# An antibody Fv against a Rhodovulum AsnC family regulator

A glutamate on a loop just beyond a helix marked the heart of this site, on an AsnC family transcriptional regulator from Rhodovulum. The binder was an antibody Fv. Nothing was measured in the lab: structures and outcomes alike were computed.

Target sequence: MSTCVFVQLRCRPGKTYEVAEDIVLRELHSELYSTSGVYDLLLKLYIPEGEDVGKFINDRLLDIPGIERSLTTLTFKAF

Starting Fv: VH: EVQLQQSGPELEKPGASVKISCKASGYDSTSSSTNWVKQSNGKSLEWIGNIYTGHGLISYNQKFKGRATLTVDKSSSTAYMQLKSLTSEDSAVYYCARKEFDVFGRTYWGQGTTLTVSS VL: DIQMTQSPASLSASVGETVTITCRASKNVKGTLAWYQQKQGKSPQLLVYNANYLAEGVPSRFSGSGSGTQFSLKINSLQPEDFGSYYCQHLYSGNRTFGGGTKLEIK

Computed backbone of the complex, before any changes:
């Protein structure tokens, strides 16, 4: 059973679309949005069963060039 | 389950253009990517590009950039790949492959479209 | 572009044998590796994603492993339906390059 998490990304100025393109090509997300406010992108993704969530995000998402800051929100129960 | 039906075989002359279609039927997710893949001599696979239908992000293999154009008609659930300035090296089988971005993450492939470019 | 070197190019084996196909990336692709199976006259089909996760409906005799630059696809107890061609592909960045393929033939 996959773990649902949300990640918010702050991108370097002018890099948001490049980061979004990389996310799409890596097939990381189930939902991906540009957002206003302190962060530029919001992702919903499912972490495969048995994975370390932090390691997966570090290895697969956070090494994308252009990401300055991230905030990961774990979920426990979907209503 | 989604099924992908590609347009039929094409015979073209060098310098011409071709537009291959890939129609999705069955259940259709609101968010997906359609990839195009070239297979030469029944063996070599090359990624041509990706079109993300939710937000219109399009990415190309640099080898095909400027010659290939990917589009989608959402009303007919049909993706298109146009290839211009054809040469004999473009003779190949072309596939569309669709990745659904839902919890199931399923991938579907079309049946392939044979393109023959001869003078 | 990241080059994907796949070996062997062809392989003969008997039903019931265990075989291993390898794929090497010219740069670190993390775990973004996919494996595809293509039977004669058919389109490719996804077997493995994220290096070691089986796609839906794929028998457990298939397994993928590796990370970074070295990856393997192992097929335990070969069945008649497993003969065909196998391709790796990275999904790490830019051009999503395929390996050159491995043709698995019945001995």
């Amino acid at each position: 059973m996959s773990t649902c998490v949300f990640v918010q990304l702050r991108c370097r100025p002018g890099k948001t679309y490049e980061v979004a393109e990389d996310i799409v090509l890596r097939e990381l997300h189930s939902e991906l949005y540009s957002t206003s406010g302190v962060y530029d992108l919001l992702l919903k993704l499912y972490i495969p069963e048995g994975e370390d969530v932090g390691k997966f995000i570090n290895d697969r998402l956070l090494d994308i060039p252009g990401i300055e800051r991230s905030l990961t929100t774990l979920t426990f129960k979907a209503f | 389950e989604v099924q992908l039906q590609q347009s039929g075989p094409e015979l073209e002359k060098p310098g011409a253009s071709v537009k291959i279609s890939c129609k999705a039927s069955g259940y259709d997710s609101t968010s997906s990517s359609t990839n195009w893949v070239k297979q030469s001599n029944g063996k070599s696979l090359e990624w041509i590009g990706n079109i993300y239908t939710g937000h219109g992000l399009i990415s190309y293999n640099q080898k095909f950039k400027g010659r290939a154009t990917l589009t989608v008609d959402k009303s007919s659930s049909t993706a298109y790949m146009q290839l211009k300035s054809l040469t004999s090296e473009d003779s190949a089988v072309y596939y569309c492959a669709r990745k659904e971005f839902d919890v199931f993450g399923r991938t579907y492939w079309g049946q392939g479209t044979t393109l023959t470019v001869s003078s | 572009d990241i080059q994907m070197t796949q070996s062997p190019a062809s392989l003969s084996a008997s039903v019931g044998e265990t075989v291993t196909i390898t794929c090497r990336a010219s740069k670190n692709v993390k775990g973004t590796l996919a494996w595809y199976q293509q039977k004669q006259g058919k389109s490719p089909q996804l077997l493995v994603y994220n290096a070691n996760y089986l796609a839906e409906g794929v028998p457990s005799r298939f397994s993928g492993s590796g990370s970074g630059t070295q990856f393997s696809l192992k097929i335990n107890s070969l069945q008649p339906e497993d003969f065909g061609s196998y391709y790796c592909q990275h999904l790490y960045s830019g051009n999503r390059t395929f390996g050159g393929g491995t043709k698995l033939e019945i001995k």

That glutamate was Glu27, with helical Tyr17 to Arg26 before it, His29 and Ser30 after it, and Tyr46, Pro48, Glu51, Phe56, Arg60 and Asp63 also in the site. Binder residues carry VH or VL and are numbered sequentially along each chain; unprefixed residues are the target's. Each mutant was made from, and compared with, the best design so far, called the template.

## VH serine 33 to valine, VH leucine 57 to tryptophan, VL threonine 32 to alanine

VH Leu57, in CDR-H2, lay against Tyr17 and Ala20, while VH Ser33 grazed Val24 and VL Thr32 grazed Arg60. The mutant was flagged for a predicted affinity loss. The tryptophan added Glu21 and Val24, the valine met Glu27 and the alanine rested on Arg60. VH Tyr52 and VH Ser59 lost hydrogen bonds, but no single cause stood out.

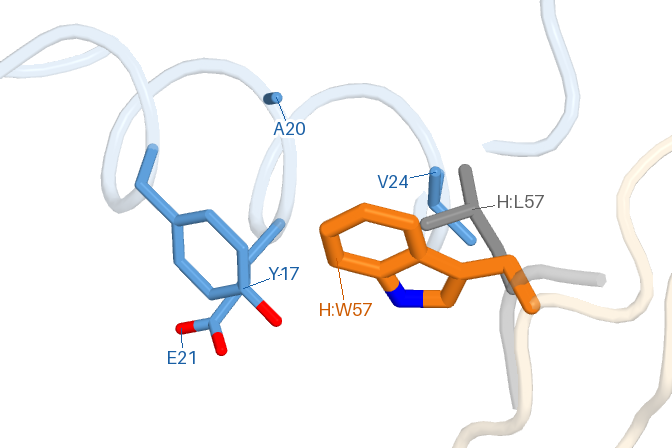
VH leucine 57 to tryptophan beside Tyr17, Ala20, Glu21 and Val24, with the old side chain gray, the new orange and target residues blue. These views use one predicted model apiece and draw its polar contacts as dashes; the text follows the consensus of the predictions, so the two can differ.

## VH serine 31 to glycine, VH leucine 57 to tryptophan

VH Ser31, in CDR-H1, brushed Ser30, and VH Leu57 covered Tyr17 and Ala20. Predicted affinity fell far below the template's. The tryptophan again spread along the helix, while the glycine made no lasting contact and VH Tyr52 left His29. Glycine may have loosened CDR-H1.

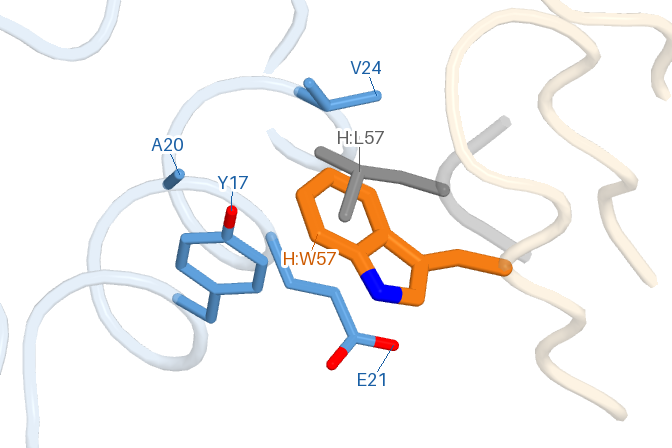
VH leucine 57 to tryptophan near Tyr17, Ala20, Glu21 and Val24.

## VH asparagine 35 to isoleucine, VH phenylalanine 101 to valine, VL glycine 31 to arginine

VH Phe101, in CDR-H3, lay across Glu27, His29 and Ser30; VH Asn35 skimmed Glu27, and VL Gly31 skimmed Arg60. Modelled engagement was sharply reduced. No reliable pose emerged. Losing the ring, removing a polar group near Glu27 or placing arginine beside Arg60 could each have contributed.

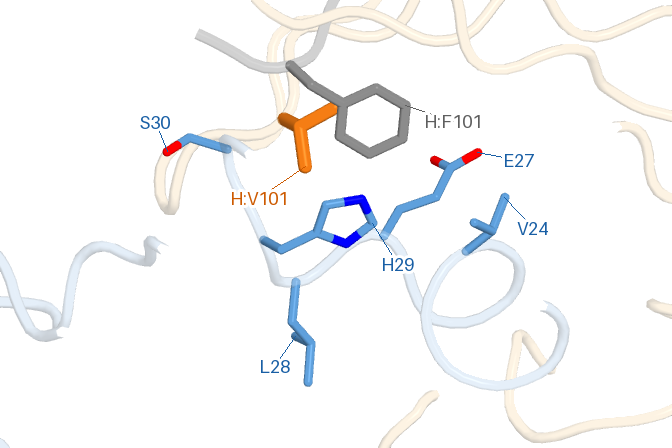
VH phenylalanine 101 to valine near Glu27, His29 and Ser30.

## VH lysine 99 to asparagine, VL glycine 31 to glutamine, VL asparagine 50 to tryptophan

VH Lys99 formed a salt bridge with Glu27. VL Asn50 hydrogen-bonded to Arg60, which VL Gly31 only grazed. With these changes, the Fv was expected to bind much worse. The asparagine touched Glu27 without pairing charges, the tryptophan lay against Leu28 and Arg60, and the glutamine added little. VL Tyr92 also left Asp63, so bulk probably compensated poorly for lost polar bonds.

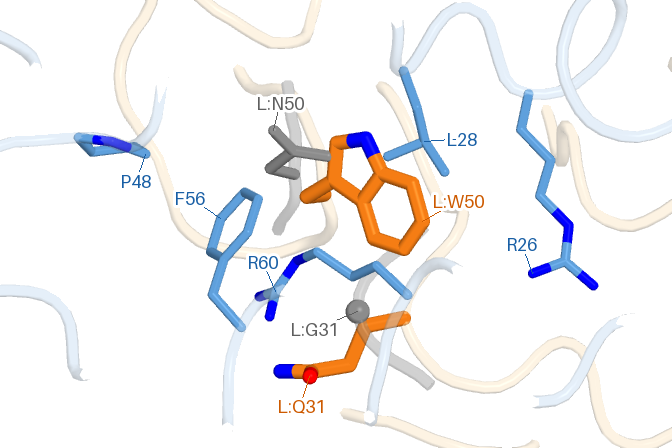
VL asparagine 50 to tryptophan and VL glycine 31 to glutamine near Leu28 and Arg60.

## VH lysine 99 to arginine, VL tyrosine 92 to leucine

VH Lys99 paired with Glu27, while VL Tyr92, in CDR-L3, touched and hydrogen-bonded to both Arg26 and Asp63. The prediction was a severe impairment. Arginine preserved the salt bridge, but leucine merely brushed Arg26. Lacking the tyrosine's reach and hydroxyl, it was the likelier culprit.

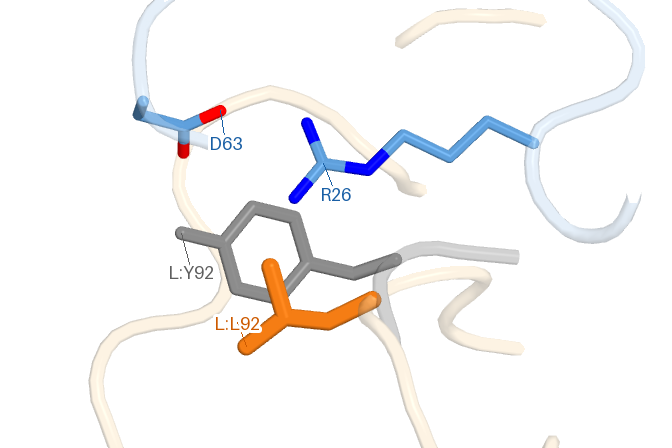
VL tyrosine 92 to leucine near Arg26 and Asp63.

## VH tyrosine 52 to leucine, VH isoleucine 58 to valine, VH phenylalanine 101 to leucine

VH Tyr52 touched Val24 and His29, hydrogen-bonding to the latter. VH Phe101 spanned Glu27, His29 and Ser30, and VH Ile58 skimmed Glu21. A large affinity loss was predicted. The leucine at VH 52 lost His29, the one at VH 101 lost Ser30, and the valine stayed marginal. Leucines probably covered this loop less well than flat rings.

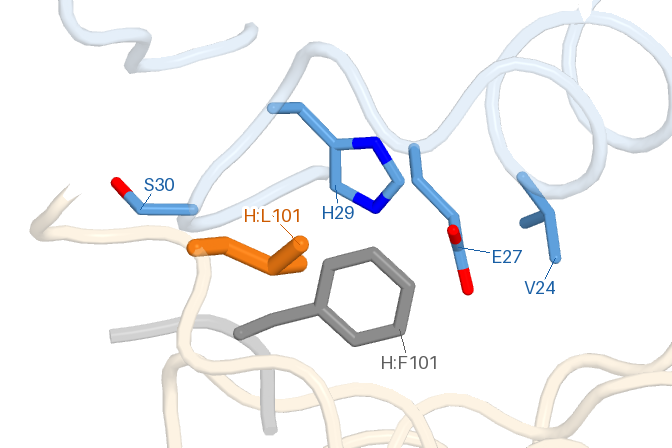
VH phenylalanine 101 to leucine near Glu27, His29 and Ser30.

## VH tyrosine 52 to phenylalanine, VH lysine 99 to serine, VH valine 103 to glutamate

VH Tyr52 bonded to His29, VH Lys99 paired with Glu27, and VH Val103 rested on Tyr46. Computed affinity declined from the template's. The phenylalanine touched Val24, Glu27 and His29 without a hydrogen bond, and the serine lost Glu27. The glutamate met Met1 and Tyr46 and made a backbone hydrogen bond with Ser2, apparently insufficient compensation.

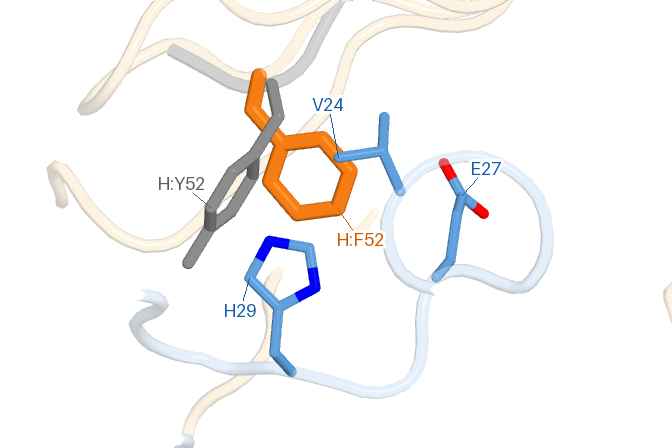
VH tyrosine 52 to phenylalanine near Val24, Glu27 and His29.

## VH isoleucine 58 to tyrosine, VH serine 59 to histidine, VH lysine 99 to tyrosine

VH Ser59 hydrogen-bonded to Glu21 and touched Leu25, VH Ile58 grazed Glu21, and VH Lys99 held Glu27. Predicted engagement dropped steeply relative to the template. The Fv could not be placed with confidence; the new rings may have crowded the helix and the Glu27 loop.

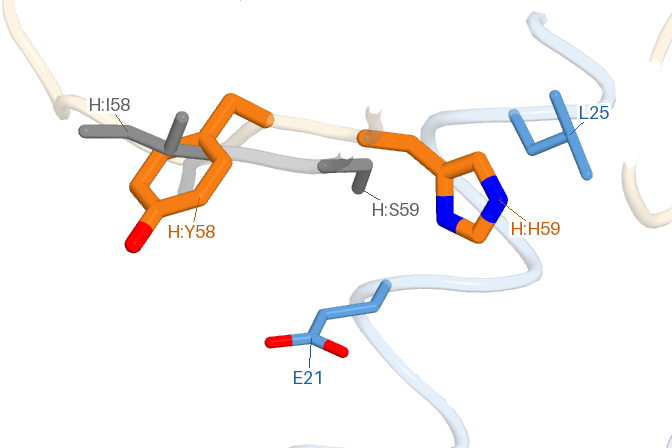
VH serine 59 to histidine and VH isoleucine 58 to tyrosine near Glu21 and Leu25.

## VH tyrosine 52 to aspartate, VH phenylalanine 101 to serine, VL tyrosine 92 to arginine

VH Tyr52 and VH Phe101 both met His29, while VL Tyr92 bridged Arg26 and Asp63. This mutant was expected to bind far worse. No dependable pose was found, plausibly because so much aromatic surface vanished at once.

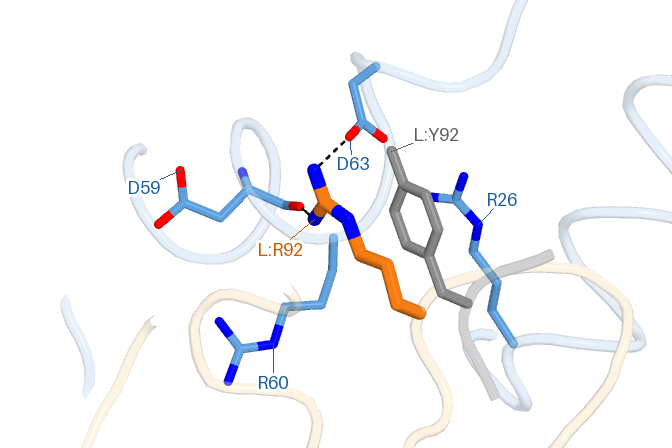
VL tyrosine 92 to arginine near Arg26, Asp59, Arg60 and Asp63.

## VH tyrosine 52 to phenylalanine, VL glycine 31 to lysine

VH Tyr52 hydrogen-bonded to His29, and VL Gly31, in CDR-L1, sat just beside Arg60. A major impairment was predicted. The phenylalanine lay on Val24, Glu27 and His29 without that bond, and the lysine pressed against Arg60. Charge repulsion, the missing hydroxyl or both may have been responsible.

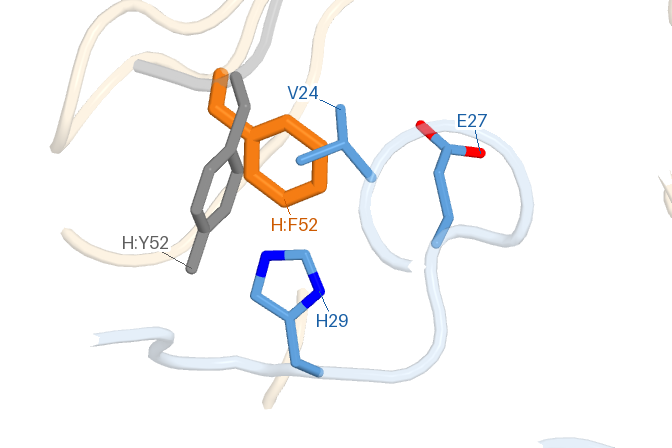
VH tyrosine 52 to phenylalanine beside Val24, Glu27 and His29.

## VH serine 33 to asparagine, VH leucine 57 to phenylalanine, VL glycine 94 to histidine

VH Leu57 covered Tyr17 and Ala20; VH Ser33 skimmed Val24, and VL Gly94 skimmed Leu25. The prediction flagged an affinity loss. The asparagine hydrogen-bonded to Glu27 and the Val24 backbone, the phenylalanine added Glu21 and Val24, and the histidine stayed peripheral. VH Tyr52 left His29 and VL Lys30 lost its salt bridge to Asp63, perhaps outweighing those gains.

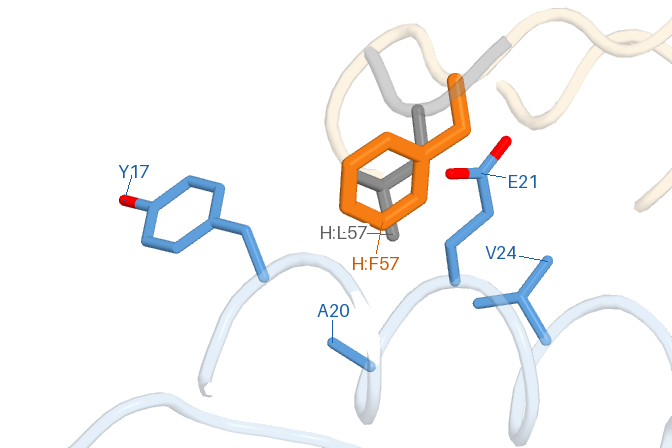
VH leucine 57 to phenylalanine near Tyr17, Ala20, Glu21 and Val24.

## VH leucine 57 to phenylalanine, VL glycine 31 to leucine, VL arginine 96 to phenylalanine

VL Arg96, in CDR-L3, paired with Glu27 and hydrogen-bonded to the Leu25 backbone. VH Leu57 lay on Tyr17 and Ala20, and VL Gly31 grazed Arg60. Modelled affinity declined drastically, and the pose was unreliable. Losing the arginine was a plausible cause, since phenylalanine offered neither its charge nor its hydrogen-bond donors.

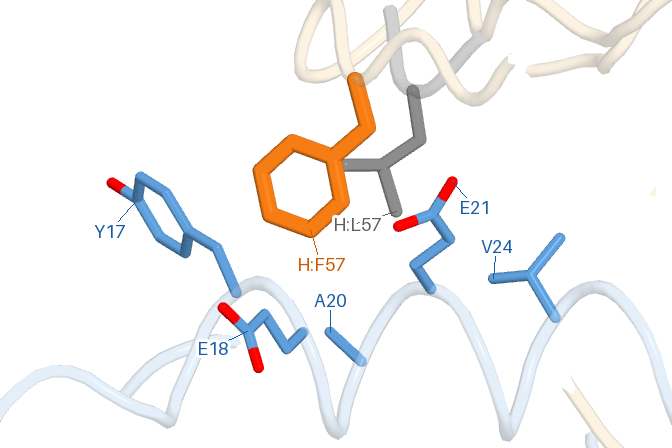
VH leucine 57 to phenylalanine beside Tyr17, Glu18, Ala20, Glu21 and Val24.

## VH phenylalanine 101 to serine, VL glycine 31 to aspartate, VL tyrosine 92 to serine

VH Phe101 covered Glu27, His29 and Ser30, VL Tyr92 held Arg26 and Asp63, and VL Gly31 brushed Arg60. Computed engagement was greatly reduced. VH Ser101 touched Ser30 and bonded to the His29 backbone, but VL Ser92 only grazed Leu25. The aspartate paired with Arg60 while approaching the like-charged Glu51. The new polar contacts apparently could not replace the rings.

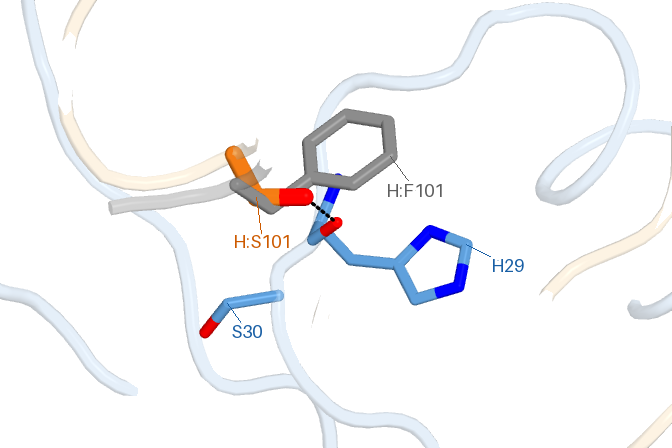
VH phenylalanine 101 to serine near His29 and Ser30.

## VL tyrosine 53 to proline, VL leucine 91 to valine

VL Tyr53, in CDR-L2, lay on Pro48 and Glu51 and hydrogen-bonded to the latter; VL Leu91 touched Glu27. So changed, the Fv was expected to bind much worse. The proline just brushed Pro48, and the valine only skimmed Leu25 and Arg26. Both were probably too short, and proline may also have distorted its loop.

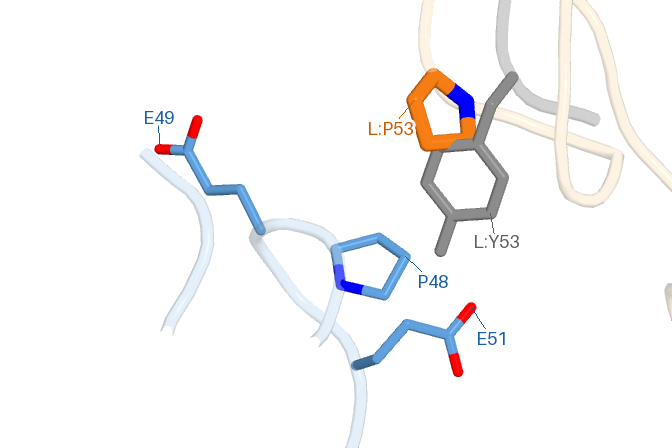
VL tyrosine 53 to proline near Pro48, Glu49 and Glu51.

## VH leucine 57 to tryptophan, VH arginine 106 to leucine, VL serine 93 to threonine

VH Leu57 rested on Tyr17 and Ala20, while VH Arg106 and VL Ser93 had no lasting target contact. The prediction was an improvement, and this mutant became the template.

The tryptophan now covered Ala20, Glu21, Val24 and Leu25, a largely nonpolar helix face suited to a broad ring. The threonine grazed Asp22 and Arg26, and the leucine made no steady contact. VH Ser31, VH Ser33 and VH Asn35 engaged Glu27, although the hydrogen bonds from VH Tyr52 and VH Ser59 disappeared. Because this tryptophan had also featured in weaker mutants, the gain could be credited only to the combination.

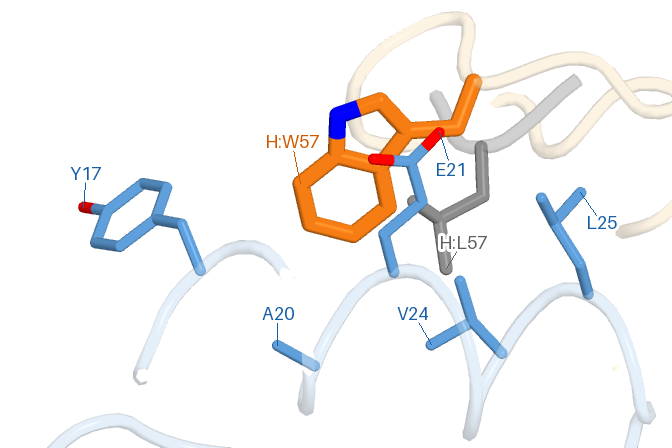
VH leucine 57 to tryptophan near Tyr17, Ala20, Glu21, Val24 and Leu25.

## VH serine 33 to valine, VH phenylalanine 104 to tyrosine

In the new template, VH Ser33 touched Glu27, and VH Phe104, in CDR-H3, lay on Pro48 and Phe56. The mutant was flagged for a predicted affinity gain, and both changes were carried forward.

The valine stayed against Glu27. The tyrosine kept Pro48 and Phe56, added Tyr46 and hydrogen-bonded to its backbone. A hydroxyl anchoring an already seated ring was an attractive explanation, though the valine's share was not isolated.

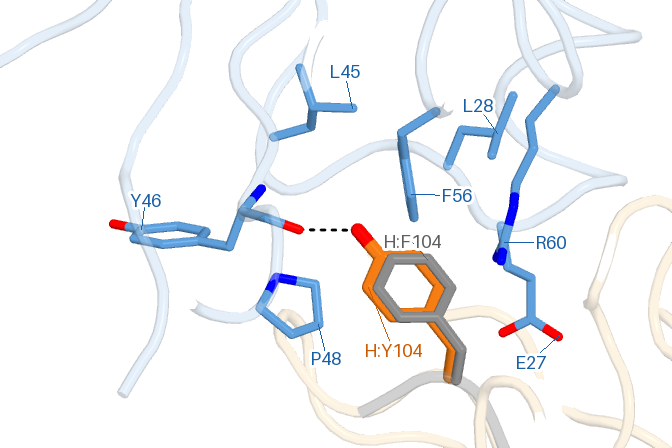
VH phenylalanine 104 to tyrosine near Tyr46, Pro48 and Phe56.

## VH tryptophan 57 to asparagine, VH isoleucine 58 to glycine, VH lysine 99 to histidine

VH Trp57 covered the helix, VH Ile58 skimmed Glu21 and Leu25, and VH Lys99 lay against Glu27. Predicted affinity fell far below the template's. The histidine hydrogen-bonded to Glu27, but the asparagine only grazed Glu21 and Leu25, and the glycine only Leu25. Uncovering the helix probably cost more than those bonds returned.

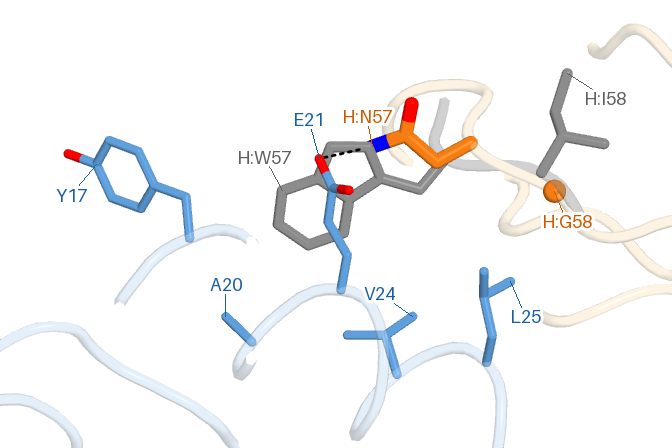
VH tryptophan 57 to asparagine and VH isoleucine 58 to glycine near Ala20, Glu21, Val24 and Leu25.

## VH tyrosine 52 to phenylalanine, VH tryptophan 57 to phenylalanine, VH tyrosine 104 to valine

VH Tyr52 touched Val24, VH Trp57 covered the helix, and VH Tyr104 held Tyr46, Pro48 and Phe56. Modelled engagement was sharply reduced. Both phenylalanines kept their predecessors' partners, whereas the valine merely brushed Arg60, making the vacated patch the likeliest cause.

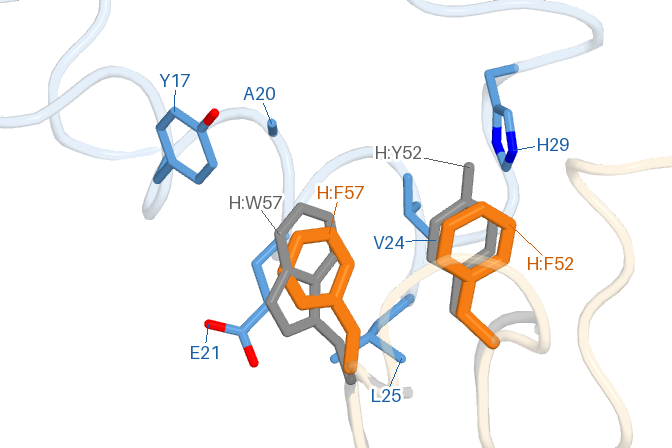
VH tryptophan 57 and VH tyrosine 52, each changed to phenylalanine, near Ala20, Glu21, Val24, Leu25 and His29.

## What this target wants from a binder

The best design carried VH Val33, VH Trp57, VH Tyr104, VH Leu106 and VL Thr93. It was predicted to bind far better than the starting Fv, with a confidently modelled interface.

Final Fv: VH: EVQLQQSGPELEKPGASVKISCKASGYDSTSSVTNWVKQSNGKSLEWIGNIYTGHGWISYNQKFKGRATLTVDKSSSTAYMQLKSLTSEDSAVYYCARKEFDVYGLTYWGQGTTLTVSS VL: DIQMTQSPASLSASVGETVTITCRASKNVKGTLAWYQQKQGKSPQLLVYNANYLAEGVPSRFSGSGSGTQFSLKINSLQPEDFGSYYCQHLYTGNRTFGGGTKLEIK

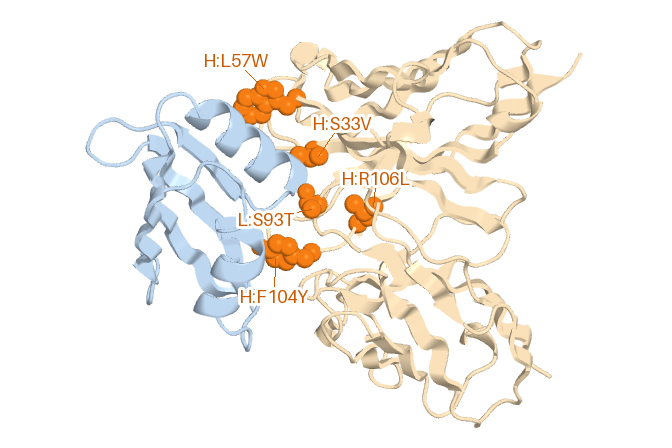
The final complex, with the target pale blue, the binder pale orange and side chains differing from the start as orange spheres.

The predictions favored surrounding Glu27 with a positive charge from VL Arg96, a hydrogen bond from VH Asn35, and packing from VH Val33 and VH Lys99. Around that center they favored aromatics: VH Trp57 and VH Tyr52 on the helix, VH Phe101 on Ser30 and Tyr46, and tyrosines that could also hydrogen-bond at VH 104 (Tyr46 backbone), VL 53 (Glu49 and Glu51 backbones) and VL 92 (Asp63). Beside Arg60, they favored keeping VL Gly31 and the polar VL Asn50.

They disfavored shrinking those rings, replacing VH Lys99 or VL Arg96, and adding a side chain at VL 31. Since every mutant combined changes, these preferences remained inferences about individual positions.